Side-chain changes in a minibinder against a bacterial nucleotidyl transferase domain

This site posed a problem of mixed chemistry: a binder had to cover aromatic and aliphatic side chains while also accommodating charged groups and the polar backbone of a strand. The target was a bacterial polymerase nucleotidyl transferase domain-containing protein, and the binder was a helical miniprotein of 85 residues. All structures and effects on binding were computed predictions, and none was measured.

Target sequence: MATINAVVSKCKTILECHYGSQFKGLVLYGSVARNQANSTSDIDLLVLLDTPFDYFRELRRIIDILYPLQLETDRLISAKPVSLDEFEQGRFQLYRNAKREGVLV

Starting binder sequence: NNLSPAERAEREFQAQARAHAEEVEPEVVELLRRLEEAGLEEEYREARREFRRIRREPDPLDMLYKLLFLLTAIQGILYILEQNQ

The two are predicted to dock like this:
């Protein structure tokens, strides 16, 4: 039985392995983090990375490396790269919301 | 415009996501054509239906994410077919 926590833990392991020292954390946000998830809710994640990186290139890489896990999971895993510095500064409303309601995994 | 710097940055980022999604769409269309040519009719119909659903996604970053996911899924199917020849 793949719980949300089990899936998130696997995501963290895969991402740590891929990014090495550039990986700075994984933040669960959205309806799951707010305890408002239903059976079809996405698992929303922010992948905190040190700069530099190209946002859209890393978005594609994250999708590729998580794809085998996605096949084992009924929920969509939505994992987006985020600069650690920009996350801490709250550059976008999404980051500010995730800082307020999110769970560092 | 009365947009703050942060609001302007967010709008620009959304526009970039939309532009990237528009660049990915032809790649998805090409892979759909490859599925049909390969005779994988059920896979083709399912992927085409999913593509149409994704095209109606109101958030451009979510649309881009789902387009890239669909692209990856079709590439995997075609790769497996190639290995079995």
């Amino acid at each position: 039985m793949a719980t949300i926590n089990a899936v998130v833990s696997k995501c963290k392991t895969i991402l740590e392995c891929h990014y090495g020292s550039q990986f700075k954390g994984l933040v669960l946000y959205g309806s799951v983090a707010r305890n408002q998830a239903n059976s079809t809710s996405d698992i929303d994640l922010l992948v905190l990375l040190d700069t530099p990186f190209d946002y859209f290139r890393e978005l594609r890489r994250i999708i590729d490396i998580l794809y085998p896990l996605q096949l084992e999971t009924d929920r969509l895993i939505s994992a987006k790269p985020v600069s650690l510095d920009e996350f801490e500064q709250g550059r976008f409303q999404l980051y500010r919301n995730a800082k307020r309601e999110g769970v560092l995994v | 415009n009365n947009l703050s710097p942060a609001e302007r940055a967010e709008r620009e980022f959304q526009a970039q996501a939309r532009a990237h999604a528009e660049e990915v769409e032809p790649e998805v269309v090409e892979l759909l054509r490859r599925l049909e040519e390969a005779g994988l009719e059920e896979e083709y119909r399912e992927a085409r239906r999913e593509f149409r659903r994704i095209r109606r996604e109101p958030d451009p970053l979510d649309m881009l994410y789902k387009l890239l996911f669909l692209l990856t899924a079709i590439q995997g199917i075609l790769y497996i077919l190639e290995q079995n020849q």

At the start, the binder's helix 1 lay against target Y55, F56 and F92. Its helix 3 followed the target helix bearing L59, I63 and Y67 and reached the strand from I77 to K80. Each variant was made from, and compared with, the best design so far, called the working design.

Given A to F at position 6 and Y to H at position 65, binding was expected to stay about the same. On helix 1, the new phenylalanine reached target R91. On helix 3, histidine still met target I63 and S78, but gave up the tyrosine's contact with L59 and its hydrogen bonds to the backbone of I77 and A79. A gain may have offset a loss. Neither change was kept.

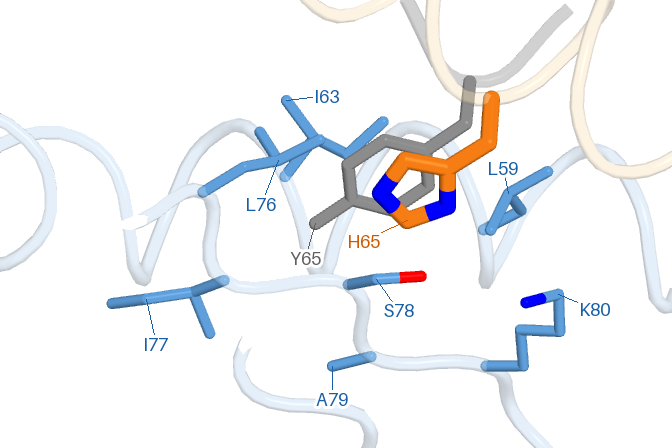
Y to H at position 65, with the old side chain gray, the new one orange, and target residues including L59, I63 and I77 to A79 blue. Dashes in these pictures mark polar contacts in a single prediction; the text counts only contacts that most of the models share.

T to I at position 72 came out roughly equivalent to the working design in the prediction and was not adopted. This helix 3 threonine had hydrogen-bonded to target D64 and rested on Y67. Isoleucine lay against both and added I63, while binder E10 left target F92. Extra nonpolar contact perhaps made up for the missing bond.

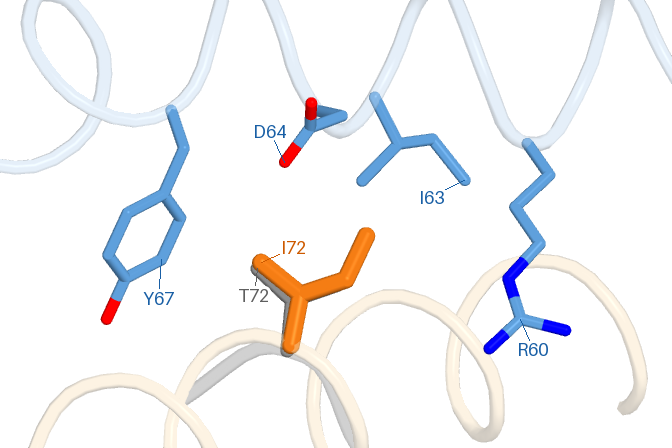
T to I at position 72, beside target I63, D64 and Y67.

The predicted binding call for Q to F at position 16, H to E at position 20 and F to I at position 69 was a large loss. The original helix 1 pair had covered target F56, and binder F69 on helix 3 had met target Y67 and Q70. The variant could not be placed reliably on the target, leaving no new contacts to explain the result.

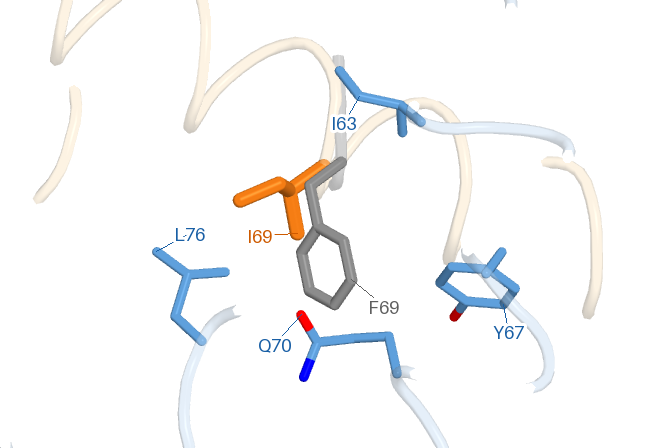
F to I at position 69, laid onto the earlier design's pose near target I63, Y67, Q70 and L76.

L to M at position 61, L to Y at position 68 and F to P at position 69, all on helix 3, seemed to diminish predicted affinity. Methionine met target Y55 and F56 instead of K80, tyrosine kept the leucine's partners L59, R60 and I63, and proline traded Y67 and Q70 for I63. Proline lacks the backbone NH that a helix uses for hydrogen bonding, making it a plausible but unproven cause.

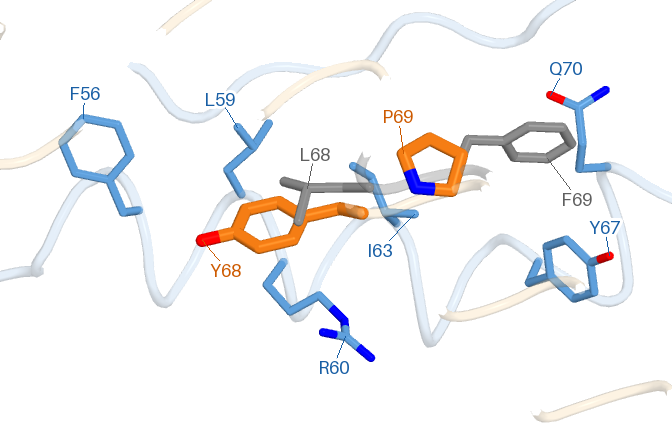
L to Y at position 68 and F to P at position 69, facing target L59, R60, I63 and Y67.

Given D to Q at position 62, weaker binding was expected. The helix 3 aspartate had formed a salt bridge with target K80, which the neutral glutamine only grazed. As this was the sole change, it suggested that the charge pair mattered.

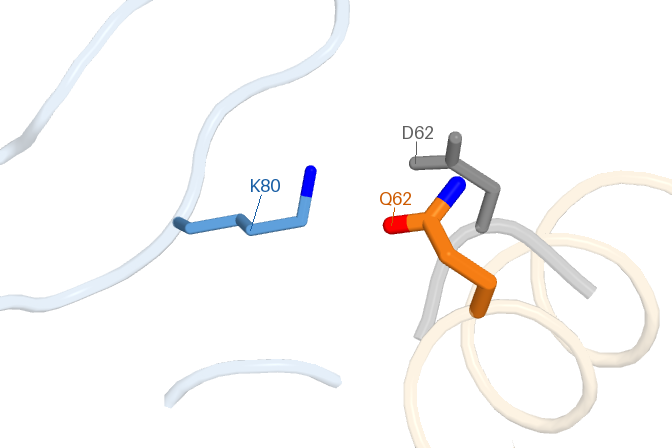
D to Q at position 62, beside target K80.

E to V at position 10 was predicted to be worse than the working design. The helix 1 glutamate had lain against target F92, whereas valine found no lasting partner. Glutamate's methylene groups can rest on an aromatic ring, and the short, branched valine probably lacked the reach.

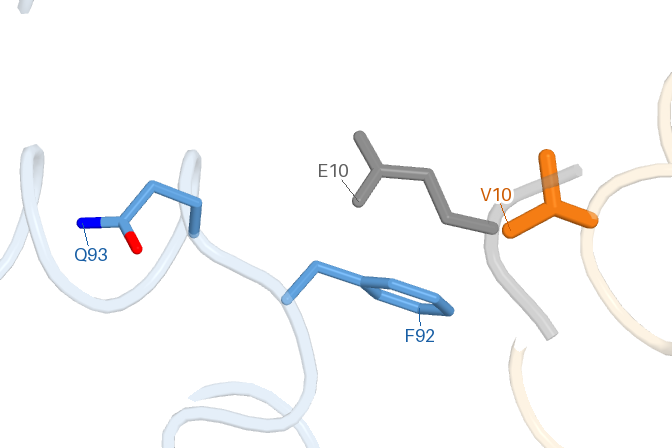
E to V at position 10, near target F92 and Q93.

The computed call for V to E at position 29 was a gain, and this variant became the working design. Neither residue at this helix 1 position held a contact with the target. Elsewhere, binder Y65 settled against target A79, and binder T72 lost its hydrogen bond to target D64. These shifts did not clearly explain the benefit, which may have been indirect.

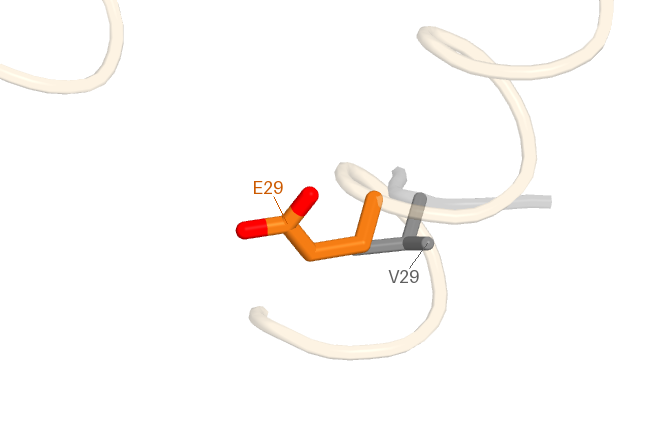
V to E at position 29, with no target residue near enough to draw.

E to I at position 25 and T to K at position 72 appeared to enhance modelled affinity, and both were carried forward. Position 25, on helix 1, had no stable target partner before or after. Threonine had by now met only target Y67, while lysine kept that contact and formed a salt bridge with D64. That charge pair was the likelier explanation, although the changes were not tested separately.

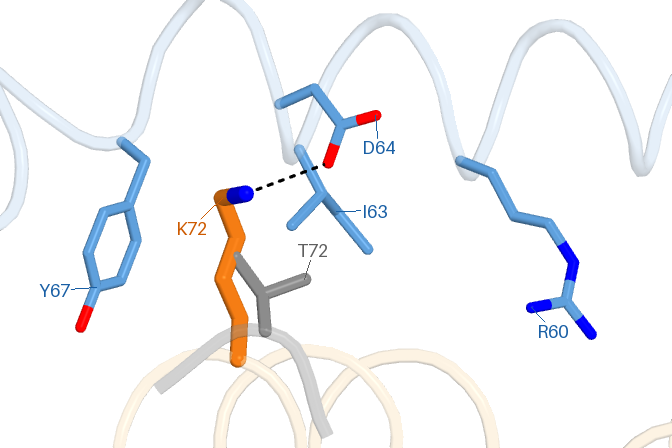
T to K at position 72, with target R60, I63, D64 and Y67.

Given F to I at position 13, L to E at position 61 and A to L at position 73, much weaker binding was expected. Binder F13 on helix 1 had spanned target Y55, F56 and F92, and isoleucine retained only F92. Glutamate scarcely reached target Y55 and K80, where leucine had rested, and position 73 on helix 3 still only skimmed Y67. Uncovering the target's aromatic rings probably contributed.

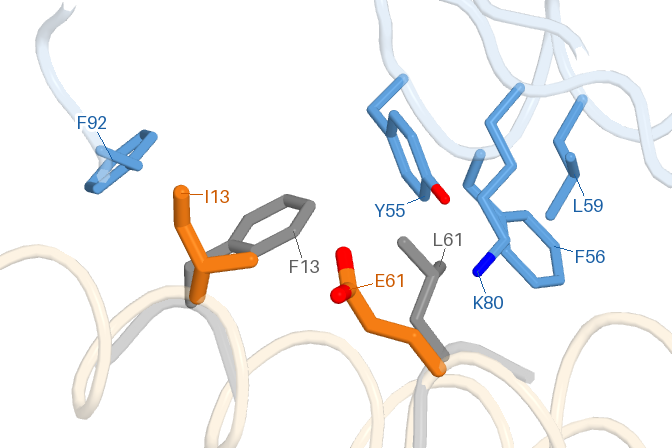
L to E at position 61 and F to I at position 13, among target Y55, F56, K80 and F92.

Against the working design, H to N at position 20, Y to N at position 65 and K to H at position 72 were predicted to be far worse. Position 20 stayed on target F56. The small asparagine at 65 lost the tyrosine's broad contact and its hydrogen bonds to the target strand. Histidine at 72 met target D64 and Y67 without a salt bridge, and binder D62 also lost its bridge to target K80. Several losses along helix 3 may have added up.

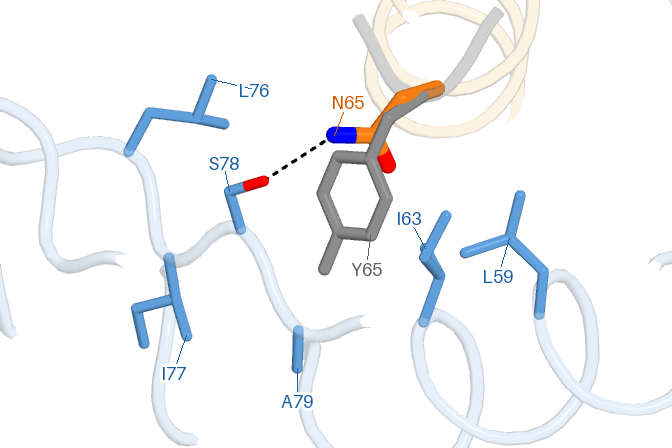
Y to N at position 65, beside target L59, I63 and L76 to A79.

The predicted call for F to R at position 13 and F to Q at position 69 was a large loss of binding. Arginine stayed against target Y55 and F92 but left F56, while glutamine kept L76 and left Y67 and Q70. Both put polar groups where aromatic rings had met, which plausibly suited these surfaces poorly.

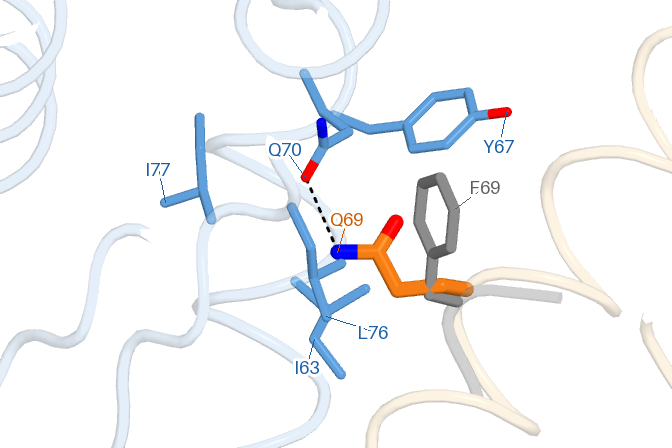
F to Q at position 69, near target Y67, Q70 and L76.

A to E at position 9, F to V at position 69 and G to A at position 76 seemed to raise predicted affinity, and all three entered the working design. On helix 1, glutamate formed a salt bridge with target R91, which alanine had only brushed. Valine kept target L76 and exchanged Y67 and Q70 for I63, so a ring was apparently dispensable there. Position 76 had no lasting target contact either way, though alanine may have steadied helix 3. No single change could be credited.

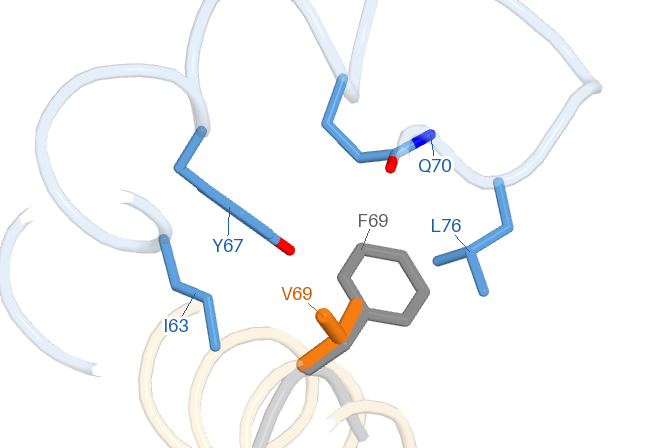
F to V at position 69, with target I63, Y67, Q70 and L76.

Given E to G at position 57, L to G at position 61 and D to N at position 62, binding was expected to fall sharply. Position 57, in a loop, remained without a firm target contact. Glycine at 61 removed the side chain that had covered target Y55 and K80, and asparagine reduced the K80 salt bridge to a hydrogen bond. Binder F13 also left target F56. The lost charge echoed the glutamine variant at 62, and the glycines may have loosened the backbone.

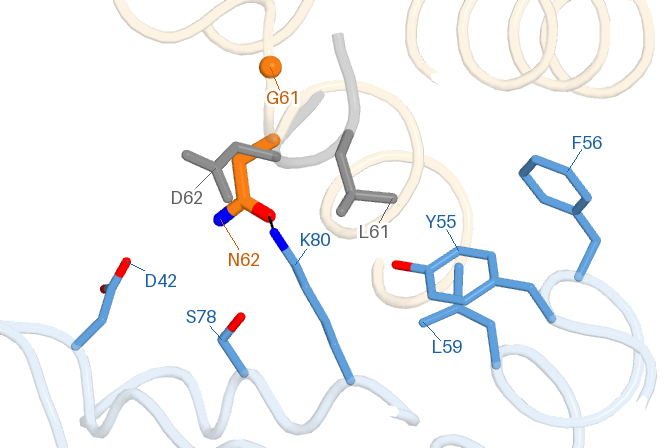
L to G at position 61 and D to N at position 62, near target Y55, F56 and K80.

E to D at position 9, E to L at position 10 and L to H at position 68 fared far worse than the working design in the prediction. Aspartate preserved the bridge to target R91 and added F92. Leucine hardly met target F92 and could not replace the hydrogen bond that binder E10 had by then made to the backbone of target Q93. Histidine remained on target R60 and I63 but was more polar than leucine. The loss at position 10 was the most visible candidate cause.

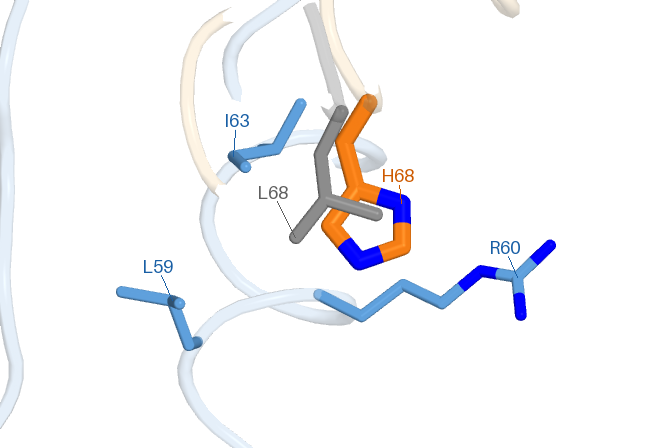
L to H at position 68, facing target L59, R60 and I63.

The computed binding call for E to F at position 10 and K to I at position 72 was a loss. Phenylalanine lay on target F92 without the bond to Q93, and binder F13 lost its own contact with that ring. Isoleucine added target I63 but gave up the salt bridge to D64. Nonpolar contact apparently did not repay the lost polar interactions.

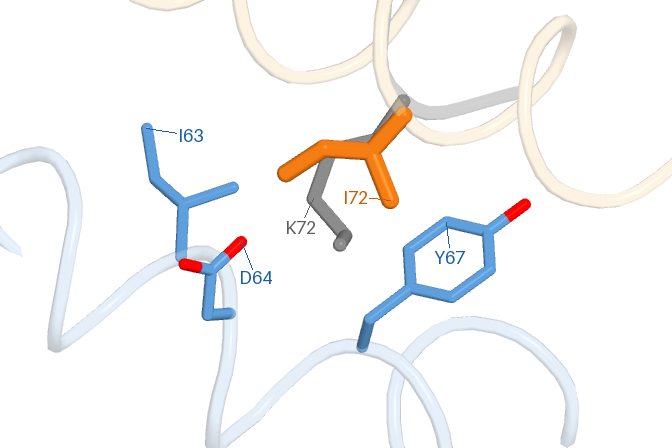
K to I at position 72, beside target I63, D64 and Y67.

F to L at position 13 and L to Y at position 61 appeared to cut modelled affinity greatly. Leucine held target F92 but not Y55 or F56, and the bulkier tyrosine made only glancing contact with Y55 and K80. Binder A17 also came away from target F56. Both replacements offered ample nonpolar surface, so shape probably mattered as well.

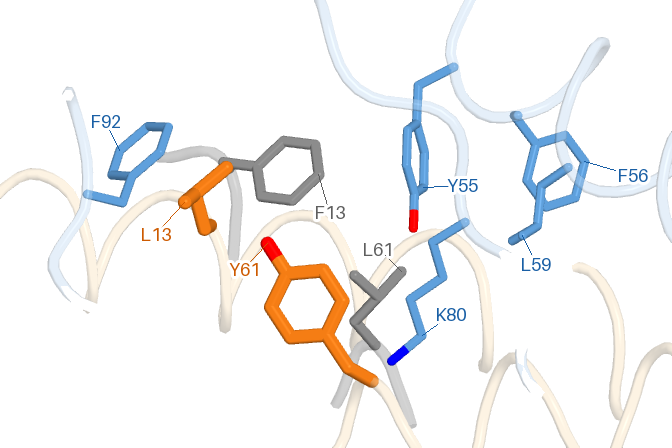
L to Y at position 61 and F to L at position 13, among target Y55, F56, K80 and F92.

Given F to E at position 13, L to I at position 64 and A to Y at position 73, far poorer binding was expected. Glutamate held none of the phenylalanine's aromatic partners. Isoleucine on helix 3 kept target F56 but lost L59, and tyrosine, like alanine, merely brushed Y67. Binder Q16 and A17 also left target F56, consistent with a charge being unwelcome in this patch.

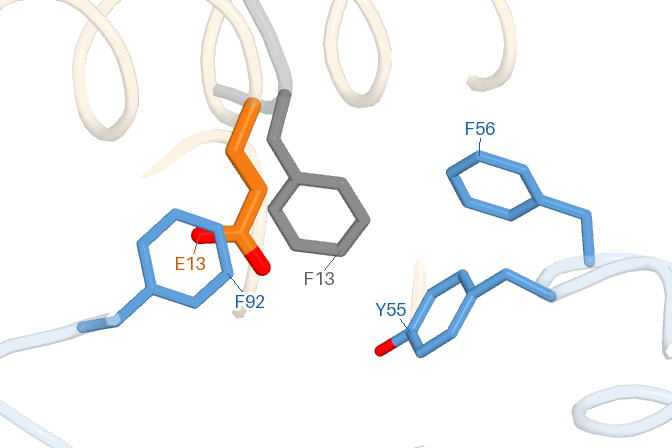
F to E at position 13, near target Y55, F56 and F92.

F to I at position 13, K to N at position 72 and A to W at position 73 were predicted to be worse than the working design. Isoleucine only grazed target F56, asparagine replaced the D64 salt bridge with a hydrogen bond, and tryptophan just skimmed Y67 and L71. Binder E9 also came near the like-charged target E86. Any of these could have contributed.

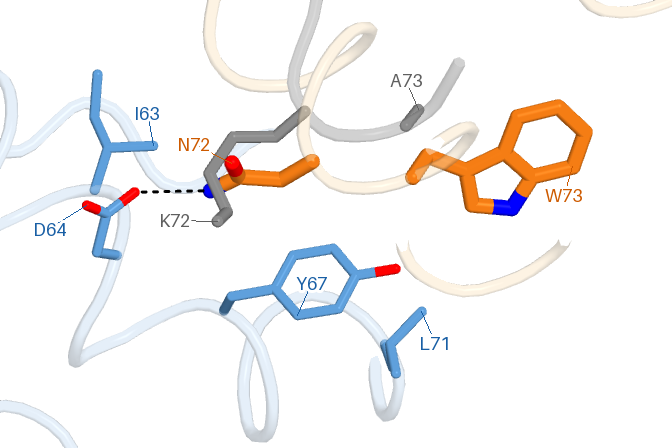
K to N at position 72 and A to W at position 73, with target D64, Y67 and L71.

The best design overall was the one formed by the changes at positions 9, 69 and 76. It differed from the start by E9, I25, E29, V69, K72 and A76, and was predicted to bind far better, with a confidently modelled interface.

Final binder sequence: NNLSPAEREEREFQAQARAHAEEVIPEVEELLRRLEEAGLEEEYREARREFRRIRREPDPLDMLYKLLVLLKAIQAILYILEQNQ

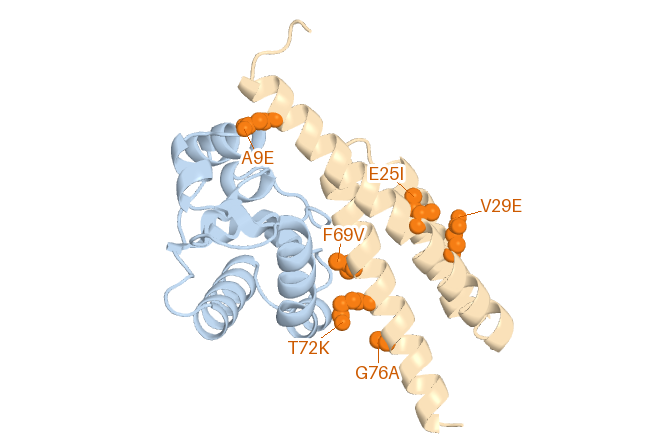
The final complex, with the target pale blue, the binder pale orange and side chains that differ from the start as orange spheres.

Taken together, the predictions favored a closely fitted nonpolar core. Binder F13 spanned target Y55, F56 and F92, supported by binder Q16, A17, H20, L61 and L64. Every variant replacing F13 or L61 did worse, although neither was changed alone. Further along helix 3, binder L68 and V69 covered target I63, and binder Y65 both lay against the target strand and hydrogen-bonded to its backbone. Histidine was tolerated at 65 in one combination.

Around that core, the predictions favored complementary charges: binder D62 for target K80, binder K72 for target D64, and binder E9 for target R91, with only the first isolated by a single change. They also preferred glutamate at position 10, reaching target F92 and the Q93 backbone, to the nonpolar residues tried. They argued against neutralizing the salt bridges, putting charged or differently shaped side chains at positions 13 and 61, or placing proline or glycine in the contact face of helix 3, and they gave no support to extra bulk at position 73.